Designing an antibody Fv against a DUF7693 domain-containing protein

The target is a DUF7693 domain-containing protein from Gammaproteobacteria, possibly a single domain of it: MPCVSSREAWQCLRDAALGILALDIVARLPDGQIEVHVDGWSLSLLLDGEGLACCTGCQSPDGRQADLEQWHRYGTNPVDHLSIWERDRIEQLLKPIPIPL

The starting Fv, with its heavy and light chains each numbered sequentially: VH: DVQLQESGPSLVKPSQTLSLTCSVTGDSITRIAWSWIRKFPGNRLEYMGYVDTYGDAIYNPSLKSRISITRDTSKNQYYLDLNSVTTEDTATYYCANYSLQYWGQGTLVTVSA VL: DIVLTQSPATLSVTPGNSVSLSCRASQSIEDELHWYQQKSHESPRLLIKYMSQRVSGIPSRFSGSGSGTDFTLSINSVETEDFGMYFCQQSLDPITTFGGGTKLEIK

Here is the predicted structure of the unmutated complex.
């Protein structure tokens, strides 16, 4: 099965940052990984103390997959292609929602 | 199946507001961004703007303060208002999803005295 | 603003021959170039996305290629159903722009 390219995953994240595609949080893991869905894509995003660090893996709507090892072949992570503004928007979307009173 | 359908008046007088509705079936208007495009006589296409997943609108700068794109999530509809129209606004108006893969059938709006 | 310039404005071709349509961007748009067909009284139909990715259901005689600023839509062995308008569109800017179009007509 062909791998998802770093650019394809970046385009998905850019569209979420721009509000073109809705980003839904599916799970928050103790290690800082946040699992999200974007228009049938599944992505795992690592959020650390300095913000959005990387995308650790993804699955496309047609079932293609990729992770950090496969993206090493070309030296860039999907998150590395995001502008500062786009990165800030994704981080805002990943912040916990305050519990209503 | 995603379907889009434009509706609204086919004739608008100069200086008035052109108002159109896009009805979407088969998808939620909150899941992605949704667009308005127009085609002028002479086959020039102009992207007018979109409403995003948060309900905020982004507009073509050429239309500036004349354009408003809004939505009603309970009706699964989104809207175009174009103020202060002139005969230069005569065009076929289309609604489409943001990727411009699914288009409505288009509606011709003539601006004439 | 990113300007897309399409050439030629009109292309006359005999069915069975192959043609190439050009779209040039005023600045690099990477692979964010898409191609549409529009026949009379129809809505635009997406043919090729992201420079070279044929949309499901589009005949294999359509193909796209290019780099950064210069893009080509090729139609191998034009059929009578292919005549109409062709537009390129860039998506690098969220407020997208279209080329002026190429009319493909029977010779």
């Amino acid at each position: 099965m062909p791998c998802v390219s770093s650019r394809e995953a970046w385009q998905c994240l850019r569209d979420a940052a721009l509000g073109i595609l809705a980003l839904d949080i599916v799970a928050r893991l103790p290690d800082g990984q946040i699992e999200v869905h974007v228009d049938g894509w599944s992505l795992s995003l690592l959020l650390d103390g300095e913000g959005l660090a990387c995308c650790t893996g993804c699955q496309s709507p047609d079932g293609r997959q990729a992770d950090l090892e496969q993206w090493h072949r070309y030296g860039t992570n999907p998150v590395d292609h995001l502008s500062i503004w786009e990165r800030d928007r994704i981080e805002q979307l990943l912040k916990p929602i305050p519990i209503p009173l | 199946d995603v379907q889009l359908q434009e509706s609204g008046p086919s004739l608008v007088k100069p200086s008035q507001t052109l108002s159109l509705t896009c009805s979407v079936t088969g998808d939620s208007i909150t899941r992605i961004a949704w667009s308005w495009i127009r085609k002028f006589p002479g086959n020039r296409l102009e992207y007018m703007g979109y409403v995003d997943t948060y309900g905020d609108a982004i507009y073509n700068p050429s239309l500036k303060s004349r354009i408003s794109i809004t939505r009603d999530t309970s009706k699964n509809q989104y809207y175009l208002d174009l103020n202060s129209v002139t005969t230069e606004d005569t065009a076929t108006y289309y609604c489409a999803n943001y990727s411009l893969q699914y288009w409505g059938q288009g509606t011709l709006v003539t601006v004439s005295a | 603003d990113i300007v897309l310039t399409q050439s030629p404005a009109t292309l006359s071709v005999t069915p069975g021959n192959s043609v190439s349509l050009s779209c040039r961007a005023s600045q690099s748009i990477e692979d964010e170039l898409h191609w549409y067909q529009q026949k009379s009284h129809e809505s635009p139909r997406l043919l090729i996305k992201y420079m070279s990715q044929r949309v499901s259901g589009i005949p294999s005689r359509f193909s796209g290629s290019g780099s950064g600023t210069d893009f080509t839509l090729s139609i191998n062995s034009v059929e009578t159903e292919d005549f109409g308008m062709y537009f390129c569109q860039q998506s690098l800017d969220p407020i997208t722009t279209f080329g002026g179009g190429t009319k493909l007509e029977i010779k």

Every structure and binding effect described here is computed, and none has been measured.

Trial 1. How does a variant with heavy A33T, D52P and T53F stack up against the starting design on binding?

Prediction: Behind it. In the starting design, heavy Ala33 lies against target Ile20 and forms a backbone-to-backbone hydrogen bond with it. Heavy Asp52 rests on target Gly19, while heavy Thr53 hydrogen-bonds to the Gly19 backbone and touches Gly19, Leu21 and Ala22. The variant cannot be placed reliably on the target, so its contacts are unknown. Added bulk or a rigid proline could disturb such a close fit, but no single change can be blamed. The starting design remains the current lead.

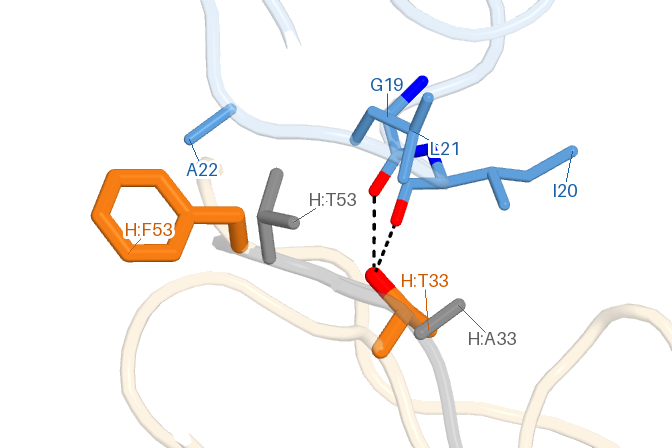
Heavy T53F and A33T beside target Gly19, Ile20, Leu21 and Ala22, with old side chains in gray, new ones in orange and target residues in blue. The close-ups each come from a single predicted structure, whose polar contacts are dashed; some don't hold up in repeat predictions, and the text doesn't count them.

Trial 2. Does heavy S99Y show enhanced affinity over the current lead?

Prediction: Yes, greatly enhanced. Ser99, in CDR-H3, has no lasting contact with the target. Tyrosine reaches far enough to hydrogen-bond to target Asp15 and lay its ring against Ile20 and Leu21, which probably suits a site where an acid sits beside hydrophobic side chains. Heavy Tyr50 also gains a hydrogen bond to the backbone of target Leu18. Heavy Arg31 loses its backbone bond to target Ala22, and heavy Thr53 its packing on Gly19, but the gains evidently count for more. This variant becomes the current lead.

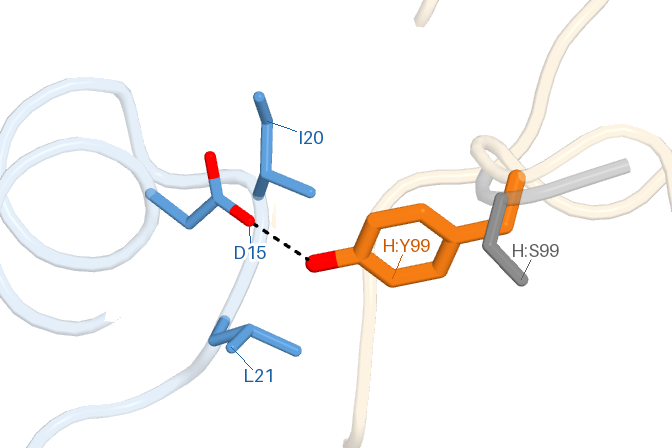
Heavy S99Y with target Asp15, Ile20 and Leu21.

Trial 3. Would heavy T53V and Q101D, together with light E30D, hurt the binder's grip on the target?

Prediction: No, they would improve it. Heavy Val53, in CDR-H2, gives up one of threonine's hydrogen bonds to target Gly19 but keeps the backbone-to-backbone one. It packs against Gly19 as well as Leu21 and Ala22, although heavy Tyr54 loses touch with Gly19. Heavy position 101 is away from the target before and after, and light Asp30 keeps glutamate's salt bridge to target Arg7. A nonpolar side chain may suit the surface under Val53, but its effect is not isolated. All three changes are carried forward.

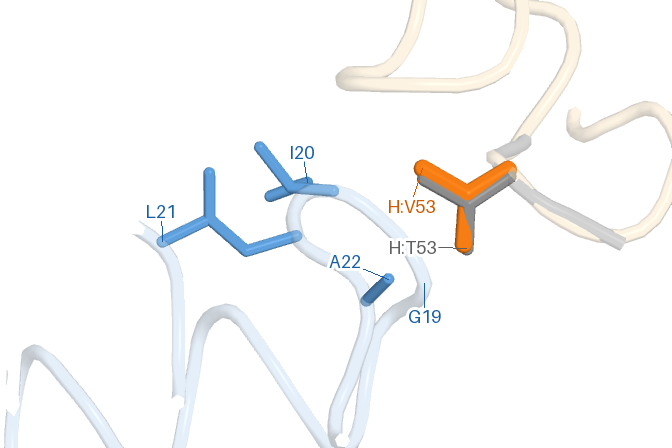
Heavy T53V with target Gly19, Ile20, Leu21 and Ala22.

Trial 4. Suppose heavy D52L, heavy Y98V and light D30E are introduced. What happens to binding?

Prediction: Binding decreases sharply. Heavy Leu52 touches target Ile20 as well as Gly19, heavy Val98 still meets Ile20 as tyrosine did, and light Glu30 keeps the salt bridge to target Arg7 without packing against it. The larger losses lie nearby. Heavy Tyr50 and light Pro94 both let go of target Leu18, and heavy Tyr99 comes off Ile20. The heavy changes may shift how the loop sits, though their shares cannot be separated. The current lead stands.

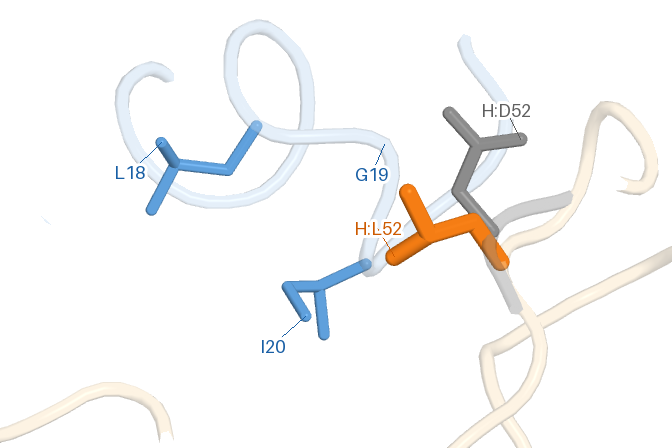
Heavy D52L with target Leu18, Gly19 and Ile20.

Trial 5. Relative to the current lead, is light E32L a tighter or a looser binder?

Prediction: Neither; affinity roughly matches. Glu32, in CDR-L1, forms salt bridges with target Arg7 and Arg14 and a hydrogen bond with Gln11. Leucine can make none of these and only grazes target Trp10 and Gln11. However, the backbones of light Ser91 and Leu92 now hydrogen-bond to Arg14. The new bonds may offset the loss, and exposed salt bridges often contribute little because water competes for the charges. The change is not kept.

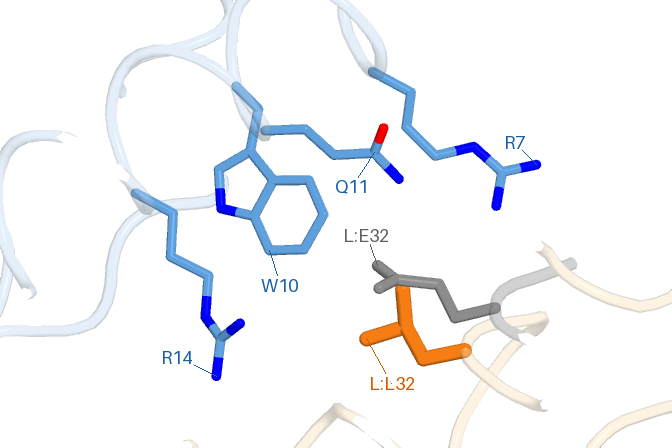
Light E32L with target Arg7, Trp10, Gln11 and Arg14.

Trial 6. How does light V55A compare with the current lead on binding?

Prediction: Roughly level. Position 55 is in CDR-L2, but neither valine nor alanine makes steady contact with the target, so trimming it probably costs the interface nothing. The current lead keeps valine.

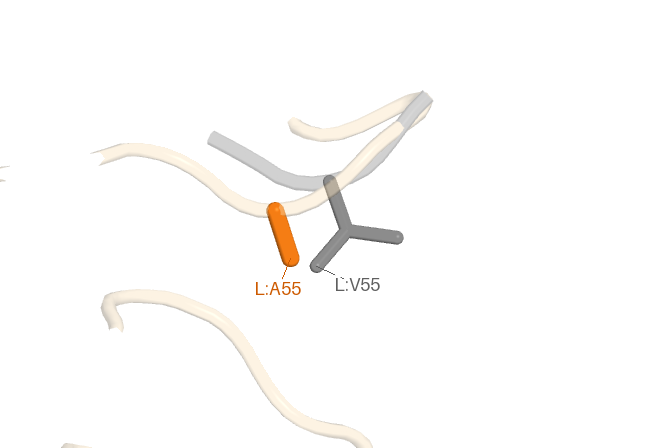
Light V55A, with no target residue near enough to be drawn.

Trial 7. Does combining heavy W34K with light E32L and T96G enhance affinity over the current lead?

Prediction: Yes, it is enhanced. Light Leu32 again gives up glutamate's polar contacts, now just brushing target Arg7, Trp10 and Gln11, and the backbones of light Ser91 and Leu92 again pick up Arg14. Heavy Ile32 loses its packing on target Leu21. Neither heavy position 34 nor light position 96 holds the target before or after, so the contacts do not explain the gain. Since E32L alone was neutral, the other changes may act indirectly, alone or with it, perhaps through loop shape. All three enter the current lead.

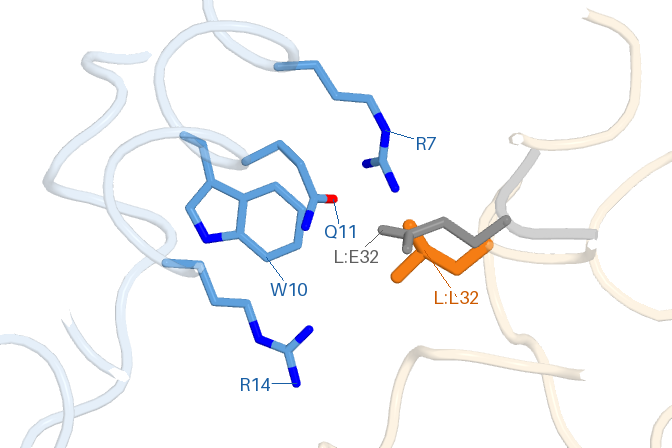
Light E32L with target Arg7, Trp10, Gln11 and Arg14.

Trial 8. Would light D30Y weaken the binder's hold on the target?

Prediction: No, binding should hold steady. In the current lead, light Asp30 only skims target Arg7, and tyrosine finds no stable contact. There seems to be little to lose by removing this charge, and nothing for a ring to gain. Asp30 stays.

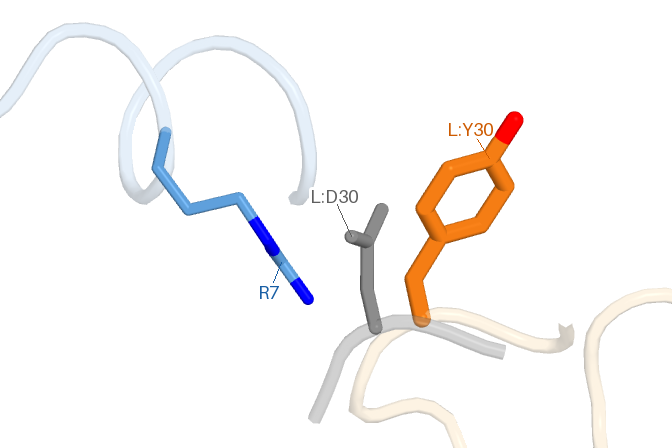
Light D30Y with target Arg7.

Trial 9. What happens to binding when heavy K34W, V53I and Y99S are introduced?

Prediction: Binding falls steeply. Heavy position 34 remains out of contact, and Ile53 makes the same contacts as valine. Ser99 loses tyrosine's hold on target Asp15, Ile20 and Leu21. Heavy Tyr50 also loses its bond to target Leu18, and heavy Tyr54 its backbone hydrogen bond partner Leu23 and its packing on Leu93. New contacts from heavy Ile32 to target Leu21, heavy Tyr54 to Gly19 and light Asp31 to Ser5 do not compensate. Trial 2 makes Y99S the likeliest cause, though the other changes may contribute. None is kept.

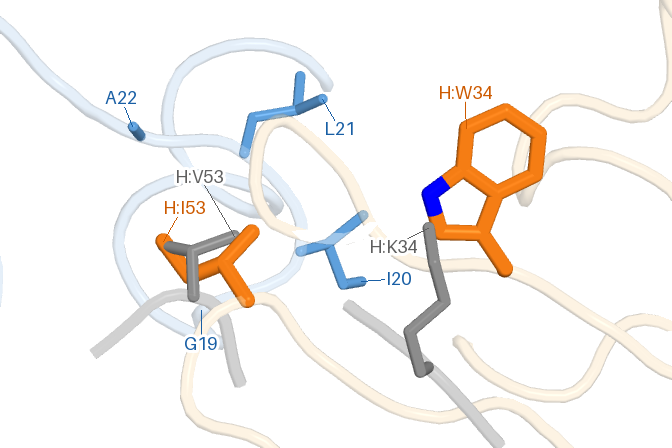
Heavy V53I and K34W with target Gly19, Ile20, Leu21 and Ala22.

Trial 10. Is light L92E a tighter or a looser binder than the current lead?

Prediction: Neither; the two are about equal. Position 92, in CDR-L3, hydrogen-bonds to target Arg14 through its backbone, and glutamate does so just as leucine does. The new acid forms no salt bridge with the arginine, which suggests that the main chain is what matters here. Leu92 is retained.

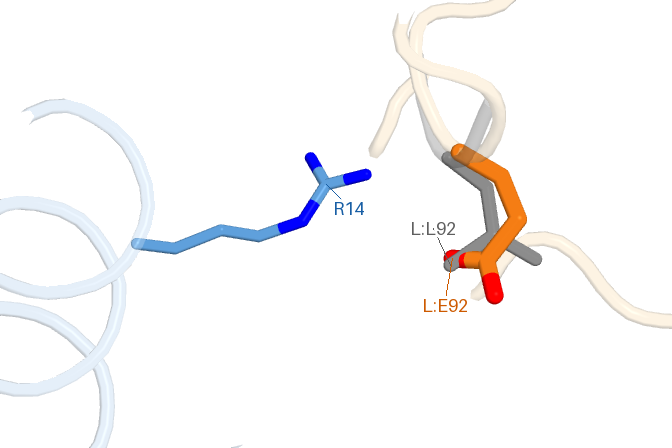
Light L92E with target Arg14.

Trial 11. Where does a variant with heavy I32V, heavy A33R and light D93Y stand against the current lead?

Prediction: Far behind it. In the current lead, heavy Ile32 makes only glancing contact with target Ile20 and Leu21, as does light Asp93 with target Arg14. Heavy Ala33 sits directly against Ile20, bonded backbone to backbone. The variant yields no trustworthy bound structure. A long, charged arginine in alanine's close quarters is a plausible cause, but it is not tested alone. The current lead is unchanged.

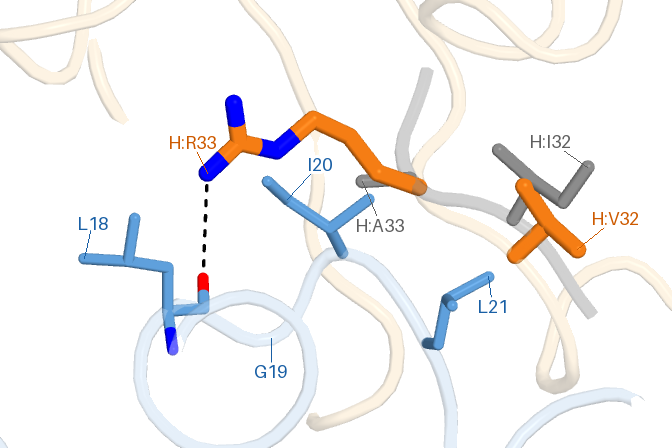
Heavy A33R and I32V with target Leu18, Gly19, Ile20 and Leu21.

Trial 12. Does heavy Y99I raise affinity above that of the current lead?

Prediction: No, affinity is greatly diminished. Tyrosine hydrogen-bonds to target Asp15 and packs against Asp15, Ile20 and Leu21, whereas isoleucine keeps no steady contact. Heavy Ile32 regains target Leu21, to little avail. Hydrophobicity alone seems insufficient, as isoleucine lacks both the reach of the ring and its hydroxyl. Tyr99 stays.

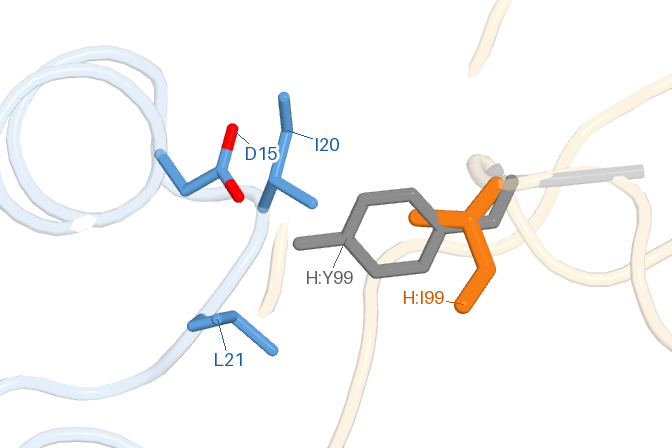
Heavy Y99I with target Asp15, Ile20 and Leu21.

Trial 13. Would light D30S, Y50F and L92F loosen the binder's grip?

Prediction: No, it should stay about the same. Light Ser30 drops aspartate's faint contact with target Arg7. Light Phe50, in CDR-L2, lies against target Gln11 as tyrosine did, so the hydroxyl appears dispensable. Light Phe92 preserves the backbone hydrogen bond to target Arg14, as glutamate did. These changes are not carried forward.

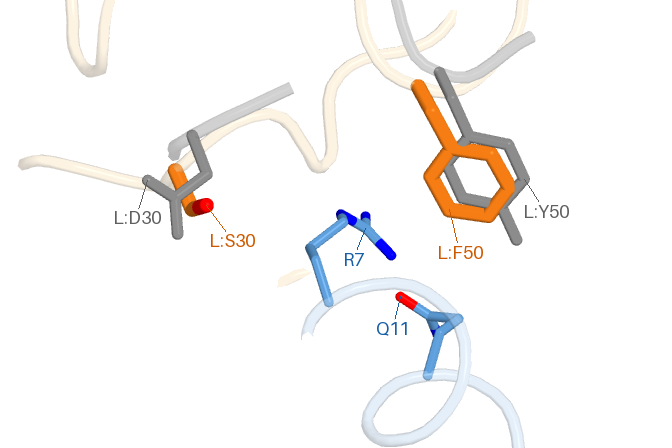
Light Y50F and D30S with target Arg7 and Gln11.

Trial 14. If heavy A33I is introduced, what happens to binding?

Prediction: Binding decreases by a large margin. Isoleucine, in CDR-H1, still touches target Ile20, but alanine's backbone hydrogen bond to it is gone. Heavy Tyr50 and Tyr54 lose their bonds to the backbones of target Leu18 and Leu23, and heavy Tyr99 slips off Leu21, while Tyr54 gains contact with Gly19. The larger side chain probably props the target loop away from the binder. That also fits the variants carrying threonine or arginine here. Ala33 is kept.

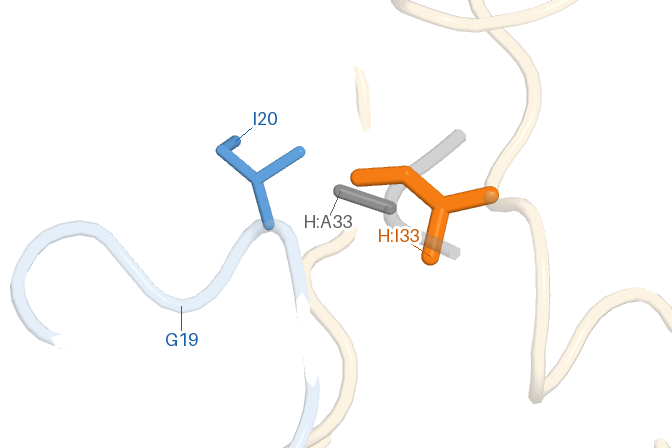
Heavy A33I with target Gly19 and Ile20.

Trial 15. Compared with the current lead, does heavy Y99W bind more tightly or more loosely?

Prediction: More loosely. Tryptophan still packs against target Ile20, but loses Leu21 and all contact with Asp15. Light Leu32 settles against target Trp10 without making up the difference. The drop is smaller than with isoleucine, suggesting that an aromatic ring does part of the job, while only tyrosine among the residues tried also reaches Asp15. The current lead stands.

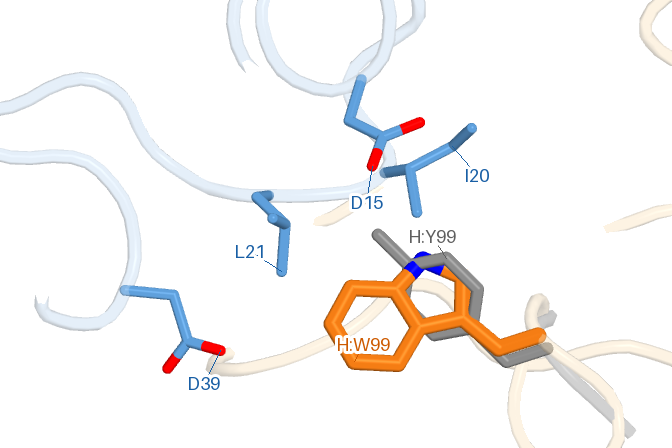
Heavy Y99W with target Asp15, Ile20, Leu21 and Asp39.

The best design overall comes from trial 7 and carries heavy W34K, T53V, S99Y and Q101D with light E30D, E32L and T96G. Its interface is modelled with confidence, and it is predicted to bind far better than the start.

Its sequence is: VH: DVQLQESGPSLVKPSQTLSLTCSVTGDSITRIAKSWIRKFPGNRLEYMGYVDVYGDAIYNPSLKSRISITRDTSKNQYYLDLNSVTTEDTATYYCANYYLDYWGQGTLVTVSA VL: DIVLTQSPATLSVTPGNSVSLSCRASQSIDDLLHWYQQKSHESPRLLIKYMSQRVSGIPSRFSGSGSGTDFTLSINSVETEDFGMYFCQQSLDPIGTFGGGTKLEIK

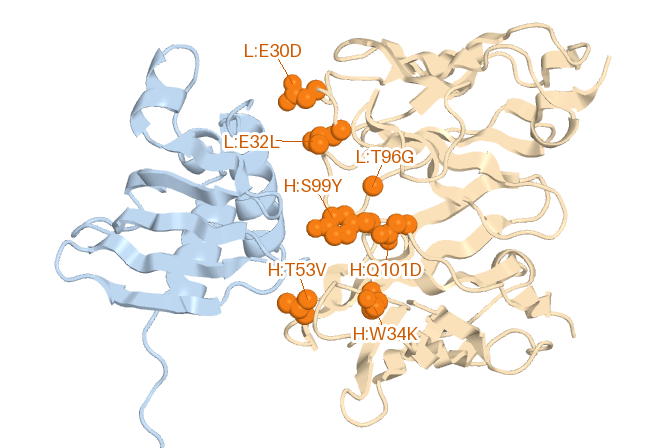
The whole final complex, with the target in pale blue, the binder in pale orange and side chains that differ from the start as orange spheres.

The predictions favor a heavy chain that fits closely around the target loop from Gly19 to Leu23. The clearest preferences are tyrosine at heavy 99, spanning target Asp15, Ile20 and Leu21, and a small alanine at heavy 33, whose backbone pairs with Ile20. Heavy 53 pairs with the backbone of target Gly19 and suits a compact branched side chain such as valine. Around them, heavy Tyr50 and Tyr54 hydrogen-bond to the target backbone, heavy Asp52 and Tyr98 lie against Gly19 and Ile20, and heavy Arg31 forms a salt bridge with target Asp39.

The light chain meets the target's helical residues, with light Asp31 pairing with Arg7, a ring at light 50 on Gln11, the backbones of light 91 and 92 on Arg14, and light Pro94 on Leu18. Light positions 30, 32, 55 and 92 tolerate the substitutions tried, and an added acid near Arg14 brings no predicted gain. The computed results argue against enlarging heavy Ala33 or replacing heavy Tyr99 and, less firmly because they were only changed in combinations, against altering heavy Asp52 or Tyr98.